The binder covers a patch of loops, flanked by short stretches of helix and strand, on a RES domain-containing protein from Bacteroidota. The patch mixes polar and charged side chains with aromatic ones.

Target, possibly one domain of the full protein: MAYSIIEQQTLDIDVFFKDRVKYIHVASAGGSLPKVISENDINNNAFSIFVESLPSLFEIEINPNLVDLIDLNPNDVDMYLADFVKMAKKGFYSYDKTQLGSFDNRFFHLVARPKGQNRLSIKNNINLLTIDNNLPDDFKQFNLFKFCKKGL

Starting binder, a 126-residue nanobody: EVQLVESGGGLVQAGDSLRLSCTASGRTSSIKLTAWFRQAPGKEREFVSVITLSSGSTDYADSVRGRFSISADSAKNTVYLQMNSLKPEDTAVYYCAVTRLPVEDDPEDEGAYKHWGQGTQVTVSS

The two are predicted to dock like this:
Amino acid sequence: MAYSIIEQQTLDIDVFFKDRVKYIHVASAGGSLPKVISENDINNNAFSIFVESLPSLFEIEINPNLVDLIDLNPNDVDMYLADFVKMAKKGFYSYDKTQLGSFDNRFFHLVARPKGQNRLSIKNNINLLTIDNNLPDDFKQFNLFKFCKKGL
Amino acid sequence: EVQLVESGGGLVQAGDSLRLSCTASGRTSSIKLTAWFRQAPGKEREFVSVITLSSGSTDYADSVRGRFSISADSAKNTVYLQMNSLKPEDTAVYYCAVTRLPVEDDPEDEGAYKHWGQGTQVTVSS
Repeated sequence: MAYSIIEQQTLDIDVFFKDRVKYIHVASAGGSLPKVISENDINNNAFSIFVESLPSLFEIEINPNLVDLIDLNPNDVDMYLADFVKMAKKGFYSYDKTQLGSFDNRFFHLVARPKGQNRLSIKNNINLLTIDNNLPDDFKQFNLFKFCKKGL
Repeated sequence: EVQLVESGGGLVQAGDSLRLSCTASGRTSSIKLTAWFRQAPGKEREFVSVITLSSGSTDYADSVRGRFSISADSAKNTVYLQMNSLKPEDTAVYYCAVTRLPVEDDPEDEGAYKHWGQGTQVTVSS
């Protein structure tokens, strides 16, 4: 088991995994994780440390709908985005929970993604969880748990 | 910030019609979807209808399809639920809810909606 219920309830976990086409970062924001991740993403902590060493090589796109969600001055927006932008510059599709403060809410949205045709390629010995369904990358909110089902 | 106020509920007899209103105030230009949910006594809250404000596209729960109609008046920041041929089974508190993010697949899931009204009671006697 990678993360207990207590860890999910008390931590904002940077979660890394792959789908069939991309490397994914998810901020858990103190909410529940899909069971496939909480049980099987056992190398996540080791991979998170490795991610800090990756260079910022990618141009990025930021979700245009965030202006409507975030009623903040520019400095506060930059602070909110910083970690997601960092991950996207390293080549990750970076997602946040849409409704903070609800443990059981399952909706997430893409915050920032790498732009262009180059794809992140990592050659290390850390086996990262791979899910069979591709997450949406179209800046709409979606139920993360529907894509991270057991047995996919 | 968005504030939502429902109105138009009441006591009616089976076969009657009612029109519910959901009026939004505050940062209303950013609203992407408005939905109606209802909760009967002792039951879980359930989806009734949704409208996508940019396109006017609508959808309905099977239990109300053909009897209920959702519409919007953008000049008044108001969404309506026209309820025809009411049945005792339609008795519930009706809630409007909105979201500022488009929804990929599940506009009927209450988890997609951040802002909720206080609800208006609809009672249909037999």

Numbering runs sequentially along each chain, not by an antibody scheme. The binder's CDR3 loop lies along target K140 and Q141 and reaches target N65, Q99, F107 and K146, while CDR1 meets target D68. All structures here, and all verdicts on whether an edit strengthens, weakens or maintains binding, come from computation rather than measurement. Each candidate is made from the running best and compared with it. Edits always name binder residues, in CDR3 unless stated otherwise.

## Candidate 1: positions 101 and 104

L101 rests against target N65, L69, H109 and Q141. E104 touches target P136 and K140, near the like-charged D138. What does L101→F + E104→Y do?

Result: Predicted affinity is higher, and this becomes the running best. F101 keeps the leucine's contacts and adds target T98. Y104 lies against target P136, D138, F142 and F147. Both retain their backbone hydrogen bonds to target Q141. Fuller packing and relief of charge repulsion probably help, though the two edits cannot be credited separately.

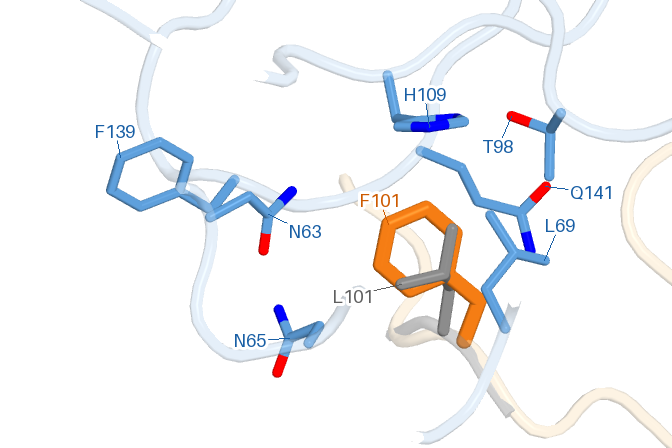
L101→F near target N65, L69, T98 and H109, with the old side chain gray, the new one orange and target residues blue. Throughout, dashed lines are the polar contacts of just the one model drawn; the discussion ignores those that don't recur across predictions.

## Candidate 2: positions 100 and 107

In the running best, R100 hydrogen-bonds to the backbone of target D68 and forms a salt bridge with target D71. P107 has no lasting contact. How does R100→L + P107→E fare?

Result: The pair gives higher predicted affinity and is carried forward. Neither new residue touches the target steadily, although binder F101 gains target L66. The contacts do not readily explain why giving up a salt bridge comes out ahead.

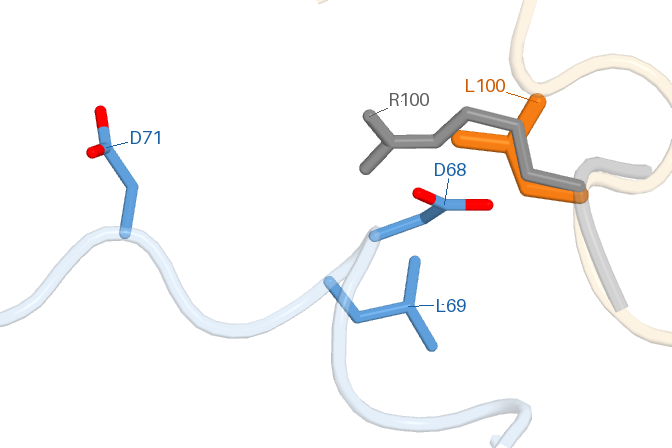
R100→L beside target D68, L69 and D71.

## Candidate 3: positions 102 and 109

P102 sits against target N65 and K140 and shares a backbone hydrogen bond with target Q141. D109 touches target F107. What follows from P102→E + D109→V?

Result: Predicted affinity is lower. E102 loses target N65, while V109 still touches target F107. Binder F101 also loses its backbone bond to target Q141. The loop may sit less snugly, but either edit could be responsible.

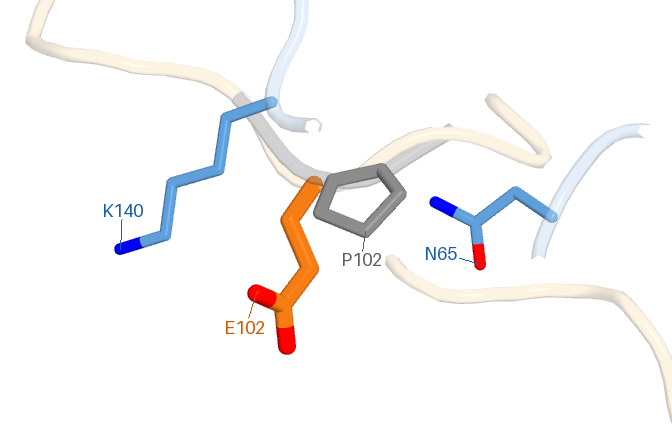
P102→E with target N65 and K140.

## Candidate 4: positions 102 and 103

Next to P102 and its contacts with target N65, K140 and Q141, V103 leans on target Q141. What happens with P102→A + V103→D?

Result: This candidate has much lower predicted affinity. A102 only grazes target K140, D103 hardly reaches target Q141, and the backbone bond at 102 disappears. Binder F101 loses target L66 and H109. Despite new contacts with target D68, the centre of the interface appears to loosen.

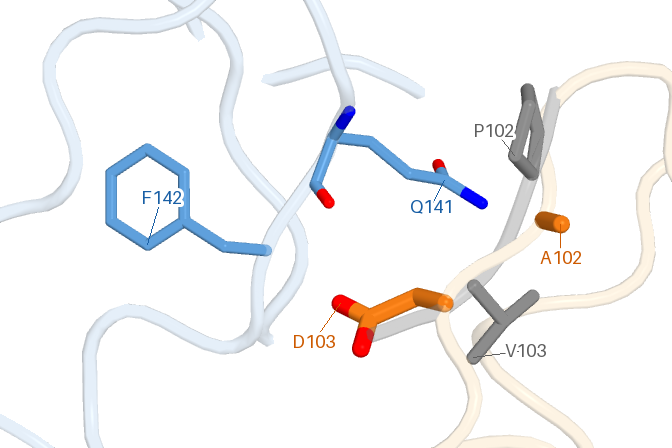
P102→A + V103→D near target Q141 and F142, with the old binder laid onto the new pose.

## Candidate 5: position 102

Proline restricts the backbone here while touching target N65 and K140. What does P102→D do alone?

Result: Predicted affinity is about the same, so the running best keeps proline. D102 loses target N65 but retains K140 and the backbone bond to Q141. Proline is evidently replaceable, which casts suspicion on the accompanying edits in candidates 3 and 4.

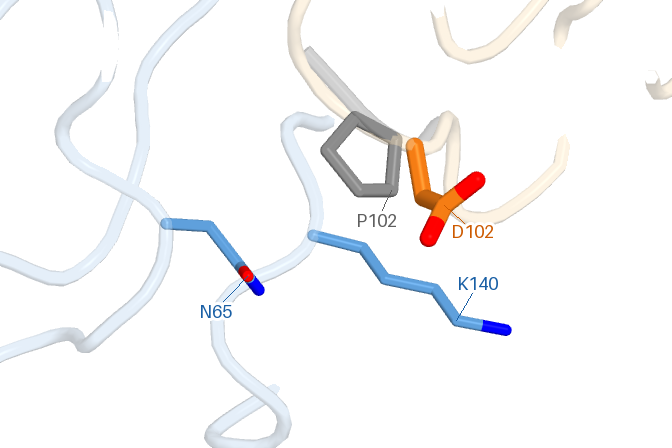
P102→D with target N65 and K140.

## Candidate 6: position 103

V103 offers target Q141 a small, branched, nonpolar surface. How does the longer, polar side chain of V103→Q compare?

Result: Lower affinity is predicted. Q103 adds a hydrogen bond to target Q141, but binder F101 loses its own bond to that residue and its contact with target L66. Binder Y104 loses target D138. The new bond seems to come at the expense of the neighbours' fit.

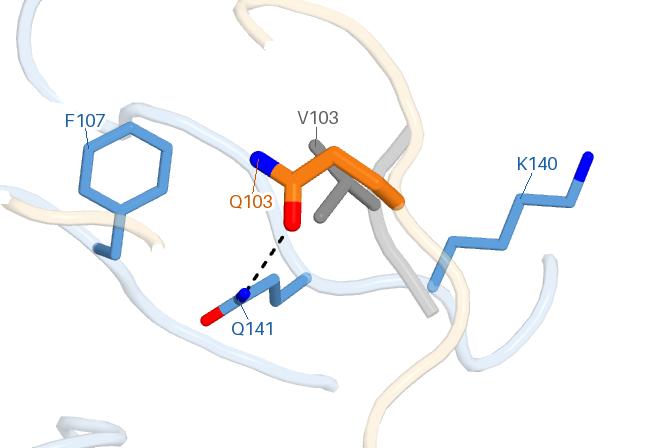
V103→Q among target F107, K140 and Q141.

## Candidate 7: position 109

The acidic D109 lies against the ring of target F107. What is the effect of the hydrophobic replacement D109→I?

Result: Predicted affinity is far lower. I109 still touches target F107, and binder D105 even gains a salt bridge with target K146, so the contacts leave the drop unexplained. Aspartate may support the loop's shape or suit the polar surroundings, an inference that also fits the valine in candidate 3.

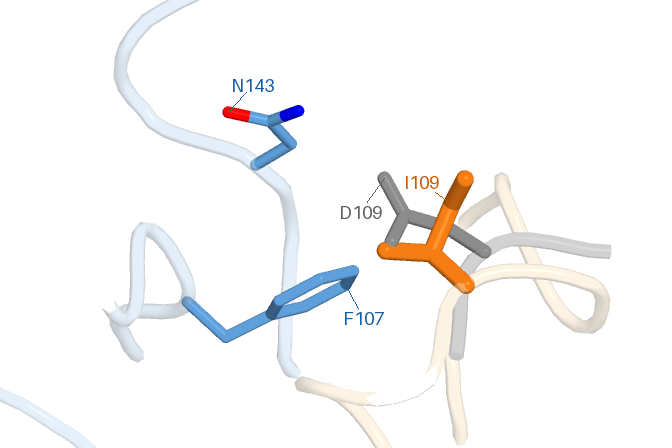
D109→I beside target F107 and N143.

## Candidate 8: positions 100 and 104

L100 has no stable contact, whereas Y104 covers target P136, D138, F142 and F147. Where does L100→I + Y104→M lead?

Result: It leads to lower predicted affinity. I100 picks up target L69. M104 keeps the three hydrophobic partners but loses target D138. A flexible methionine may fill this site less well than tyrosine, though its effect is not isolated.

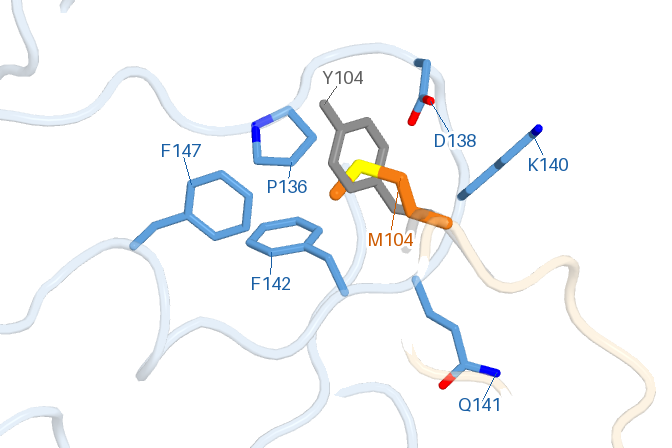
Y104→M near target P136, D138, F142 and F147.

## Candidate 9: positions 103 and 112

V103 touches target Q141. A112 lies against target F107, and its backbone hydrogen-bonds to target Q141. What comes of V103→F + A112→I?

Result: Predicted affinity is much lower, and no reliable binding position emerges, so new contacts cannot be assigned. Both edits add bulk near target Q141, making crowding a plausible cause.

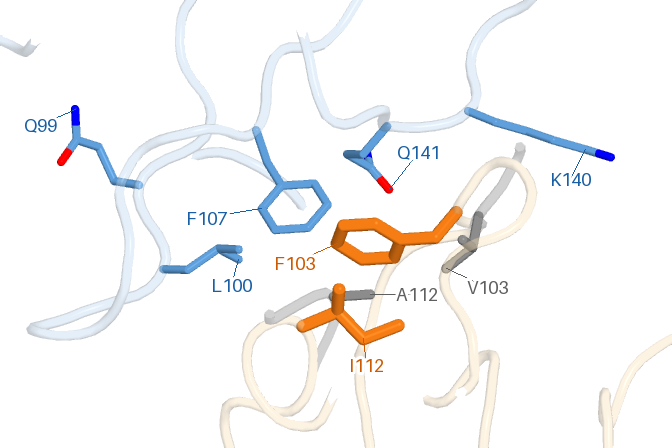
V103→F + A112→I with target Q99, F107, K140 and Q141.

## Candidate 10: position 104

The ring of Y104 spans target P136, D138, F142 and F147. How does the compact side chain of Y104→V do?

Result: The model gives far lower affinity. V104 keeps target P136, F142 and the backbone bond to Q141, and touches K140, but loses D138 and F147. Valine is probably too short to cover this site and has no polar tip to compensate.

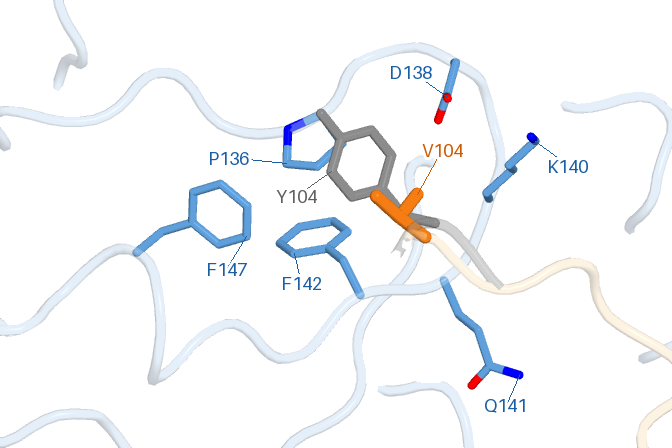
Y104→V near target P136, D138, K140, F142 and F147.

## Candidate 11: positions 111 and 112

The backbone of G111 hydrogen-bonds to target Q99 and N105, while A112 meets target F107 and Q141. What does G111→I + A112→S bring?

Result: Predicted affinity is much lower, and the binder cannot be placed with confidence. Glycine allows a close approach and backbone angles that isoleucine resists, which may matter here. The serine could also contribute.

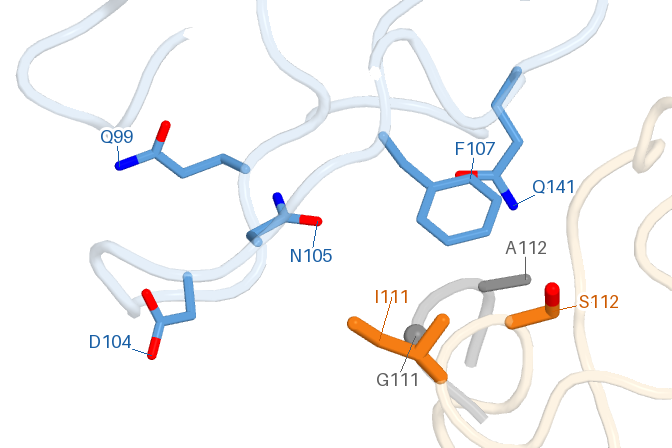
G111→I + A112→S with target Q99, N105, F107 and Q141.

## Candidate 12: positions 102 and 103

P102 contacts target N65 and K140, and both it and V103 engage target Q141. How does P102→L + V103→D turn out?

Result: Affinity is predicted to be far lower. L102 keeps target K140 and the backbone bond, and D103 hydrogen-bonds to target Q141. As in candidate 4, however, binder F101 loses target L66 and H109. The shared V103→D is the likely cause, although it is never tested alone.

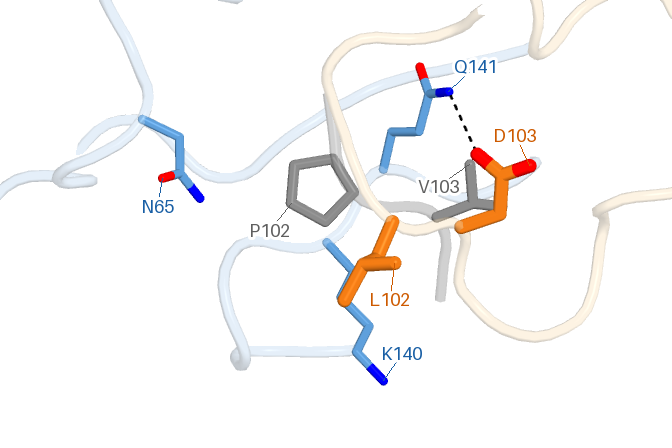
P102→L + V103→D beside target N65, K140 and Q141.

## Candidate 13: positions 104 and 108

Y104 touches the acidic target D138 as well as P136, F142 and F147. E108 just brushes target K146. What about Y104→R + E108→D?

Result: Predicted affinity is essentially unchanged, and neither edit is kept. R104 lies along target P136, K140 and F142 and forms a salt bridge with D138, while D108 makes no steady contact. The charge pair may offset the loss of target F147, suggesting that a long side chain reaching D138 can stand in for tyrosine.

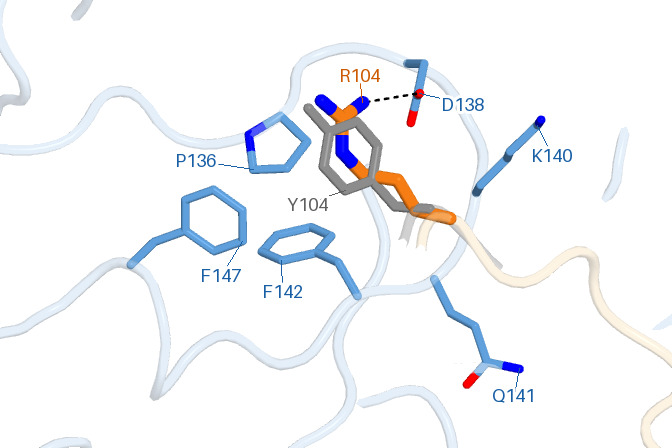
Y104→R among target P136, D138, K140 and F142.

## Candidate 14: position 100

L100 makes no persistent contact with the target. What happens when L100→G removes its side chain?

Result: Predicted affinity stays about level, and leucine is retained. G100 only skims target D68, and binder K114 loses target Q99. The leucine side chain appears to contribute little in this design.

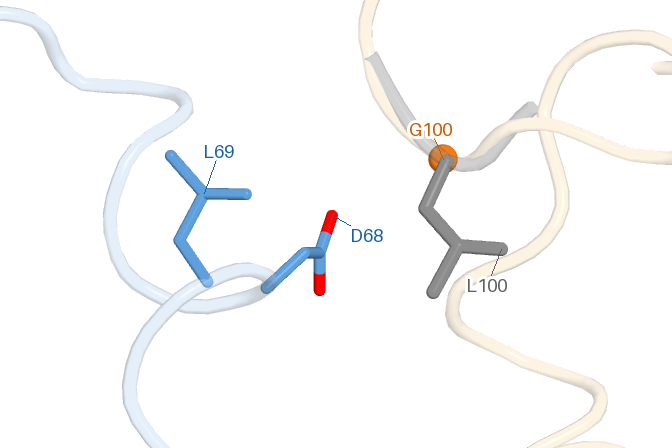
L100→G near target D68 and L69.

## Candidate 15: position 54

S54, in CDR2, has no regular contact with the target. What does adding a negative charge with S54→D do?

Result: Predicted affinity is higher, making this the running best. D54 has no steady contact either, but binder R27 gains a hydrogen bond to the backbone of target V67, and binder L100 now rests on V67. The effect may be indirect, and the contacts do not establish its cause.

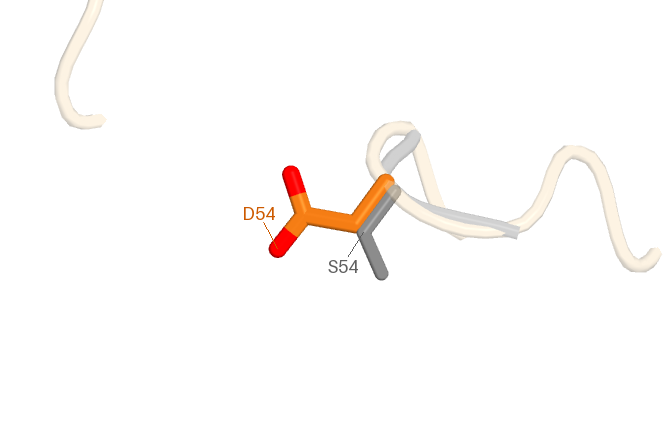
S54→D, with no target residue close enough to be drawn.

## Candidate 16: positions 103 and 109

V103 touches target Q141. In the running best, D109 contacts target F107 and also hydrogen-bonds to target N143. How does V103→Y + D109→H compare?

Result: Much lower affinity is predicted, with no dependable model of the complex. A ring at 103 may crowd the interface, and histidine may not replace the aspartate's bond. Both positions have already proved sensitive to single edits.

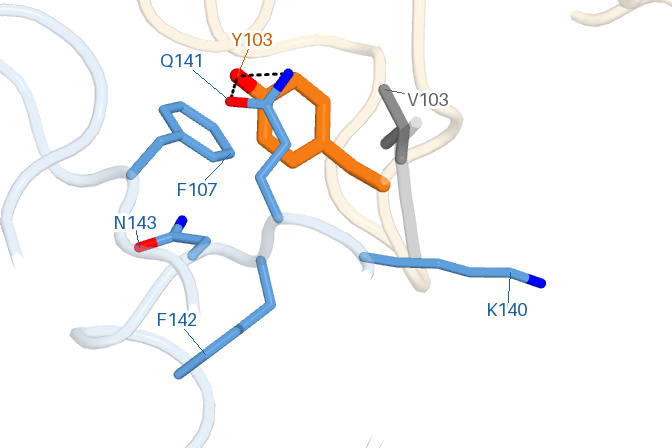
V103→Y near target F107, K140, Q141 and N143.

## Candidate 17: position 99

Binder T99 hydrogen-bonds to target Q141. What is the outcome of T99→Y?

Result: Predicted affinity is far lower. Y99 loses the bond and scarcely touches target Q141. Binder L100 loses target V67, and binder F101 exchanges target L66 and T98 for L69. The large ring probably cannot place its hydroxyl where threonine does, and shifts its neighbours.

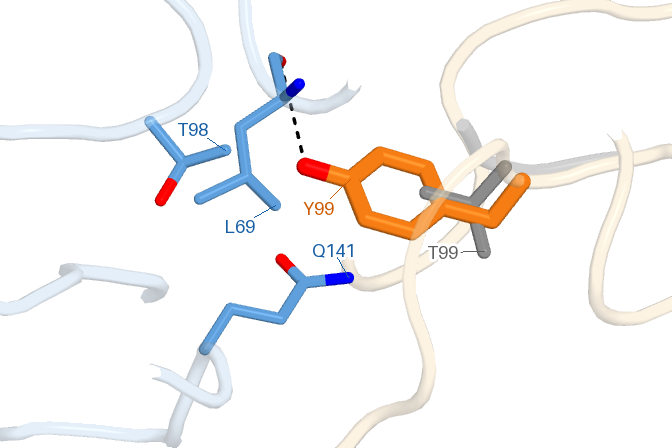
T99→Y beside target L69, T98 and Q141.

## Candidate 18: positions 99 and 104

T99 bonds to target Q141, and Y104 reaches target D138 alongside P136, F142 and F147. What does T99→Q + Y104→F do?

Result: This pair has much lower predicted affinity. The binder's new glutamine makes only glancing contact with target Q99 and Q141. F104 keeps its hydrophobic partners but loses target D138, and binder R27 loses target V67 and D71. The missing bond at 99 echoes candidate 17, though removing the tyrosine hydroxyl may also matter.

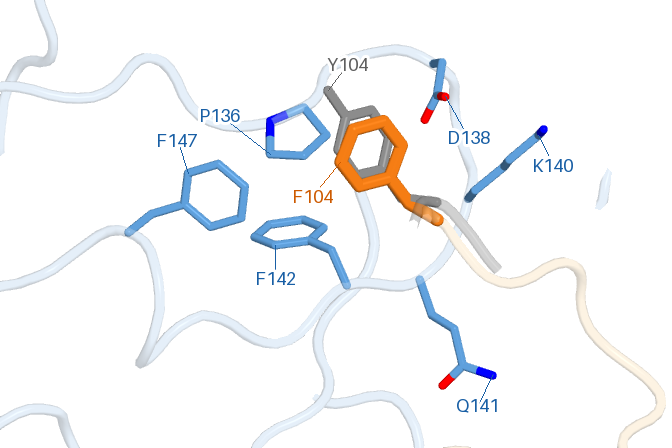
Y104→F near target P136, D138, F142 and F147.

## What the target wants

The overall best is candidate 15, carrying S54→D + R100→L + L101→F + E104→Y + P107→E. Its predicted affinity is far higher than that of the starting binder, and its interface is modelled with confidence.

Final binder: EVQLVESGGGLVQAGDSLRLSCTASGRTSSIKLTAWFRQAPGKEREFVSVITLDSGSTDYADSVRGRFSISADSAKNTVYLQMNSLKPEDTAVYYCAVTLFPVYDDEEDEGAYKHWGQGTQVTVSS

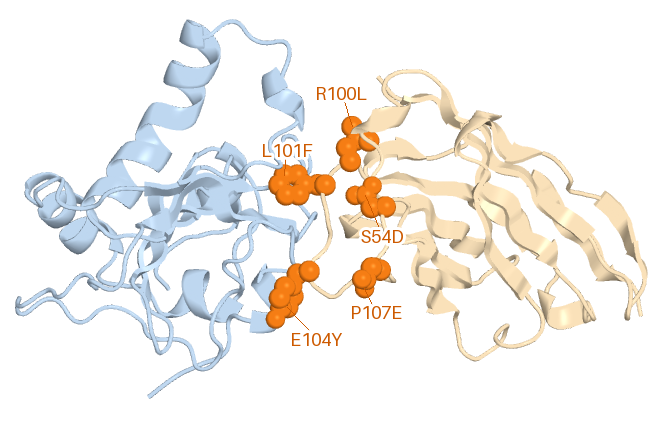
The whole final complex, with the target pale blue, the binder pale orange and the side chains that differ from the start as orange spheres.

The predictions favor a CDR3 that surrounds target Q141, hydrogen-bonding to it through T99 and the backbone at 101, 102, 104 and 112. They favor a short polar side chain at 99 and compact, nonpolar valine at 103. Phenylalanine at 101, against target N65, L66, T98 and H109, arrives together with tyrosine at 104, which covers target P136, F142 and F147 and reaches D138. Arginine appears to be a workable alternative at 104.

Around target Q99, F107 and N143, the predictions favor keeping the binder's small G111 and A112 and its acidic D109. At the edges, binder R27, D106 and K114 form salt bridges with target D71, K146 and D68 respectively, though none is edited. Position 100 tolerates glycine and 102 tolerates aspartate, while aspartate at 54 helps without steady contact.

The changes to avoid, on these predictions, are larger side chains at 99, polar or bulky ones at 103, a short hydrophobic one at 104, hydrophobic ones at 109 and added bulk at 111 or 112, bearing in mind that several are tested only in pairs.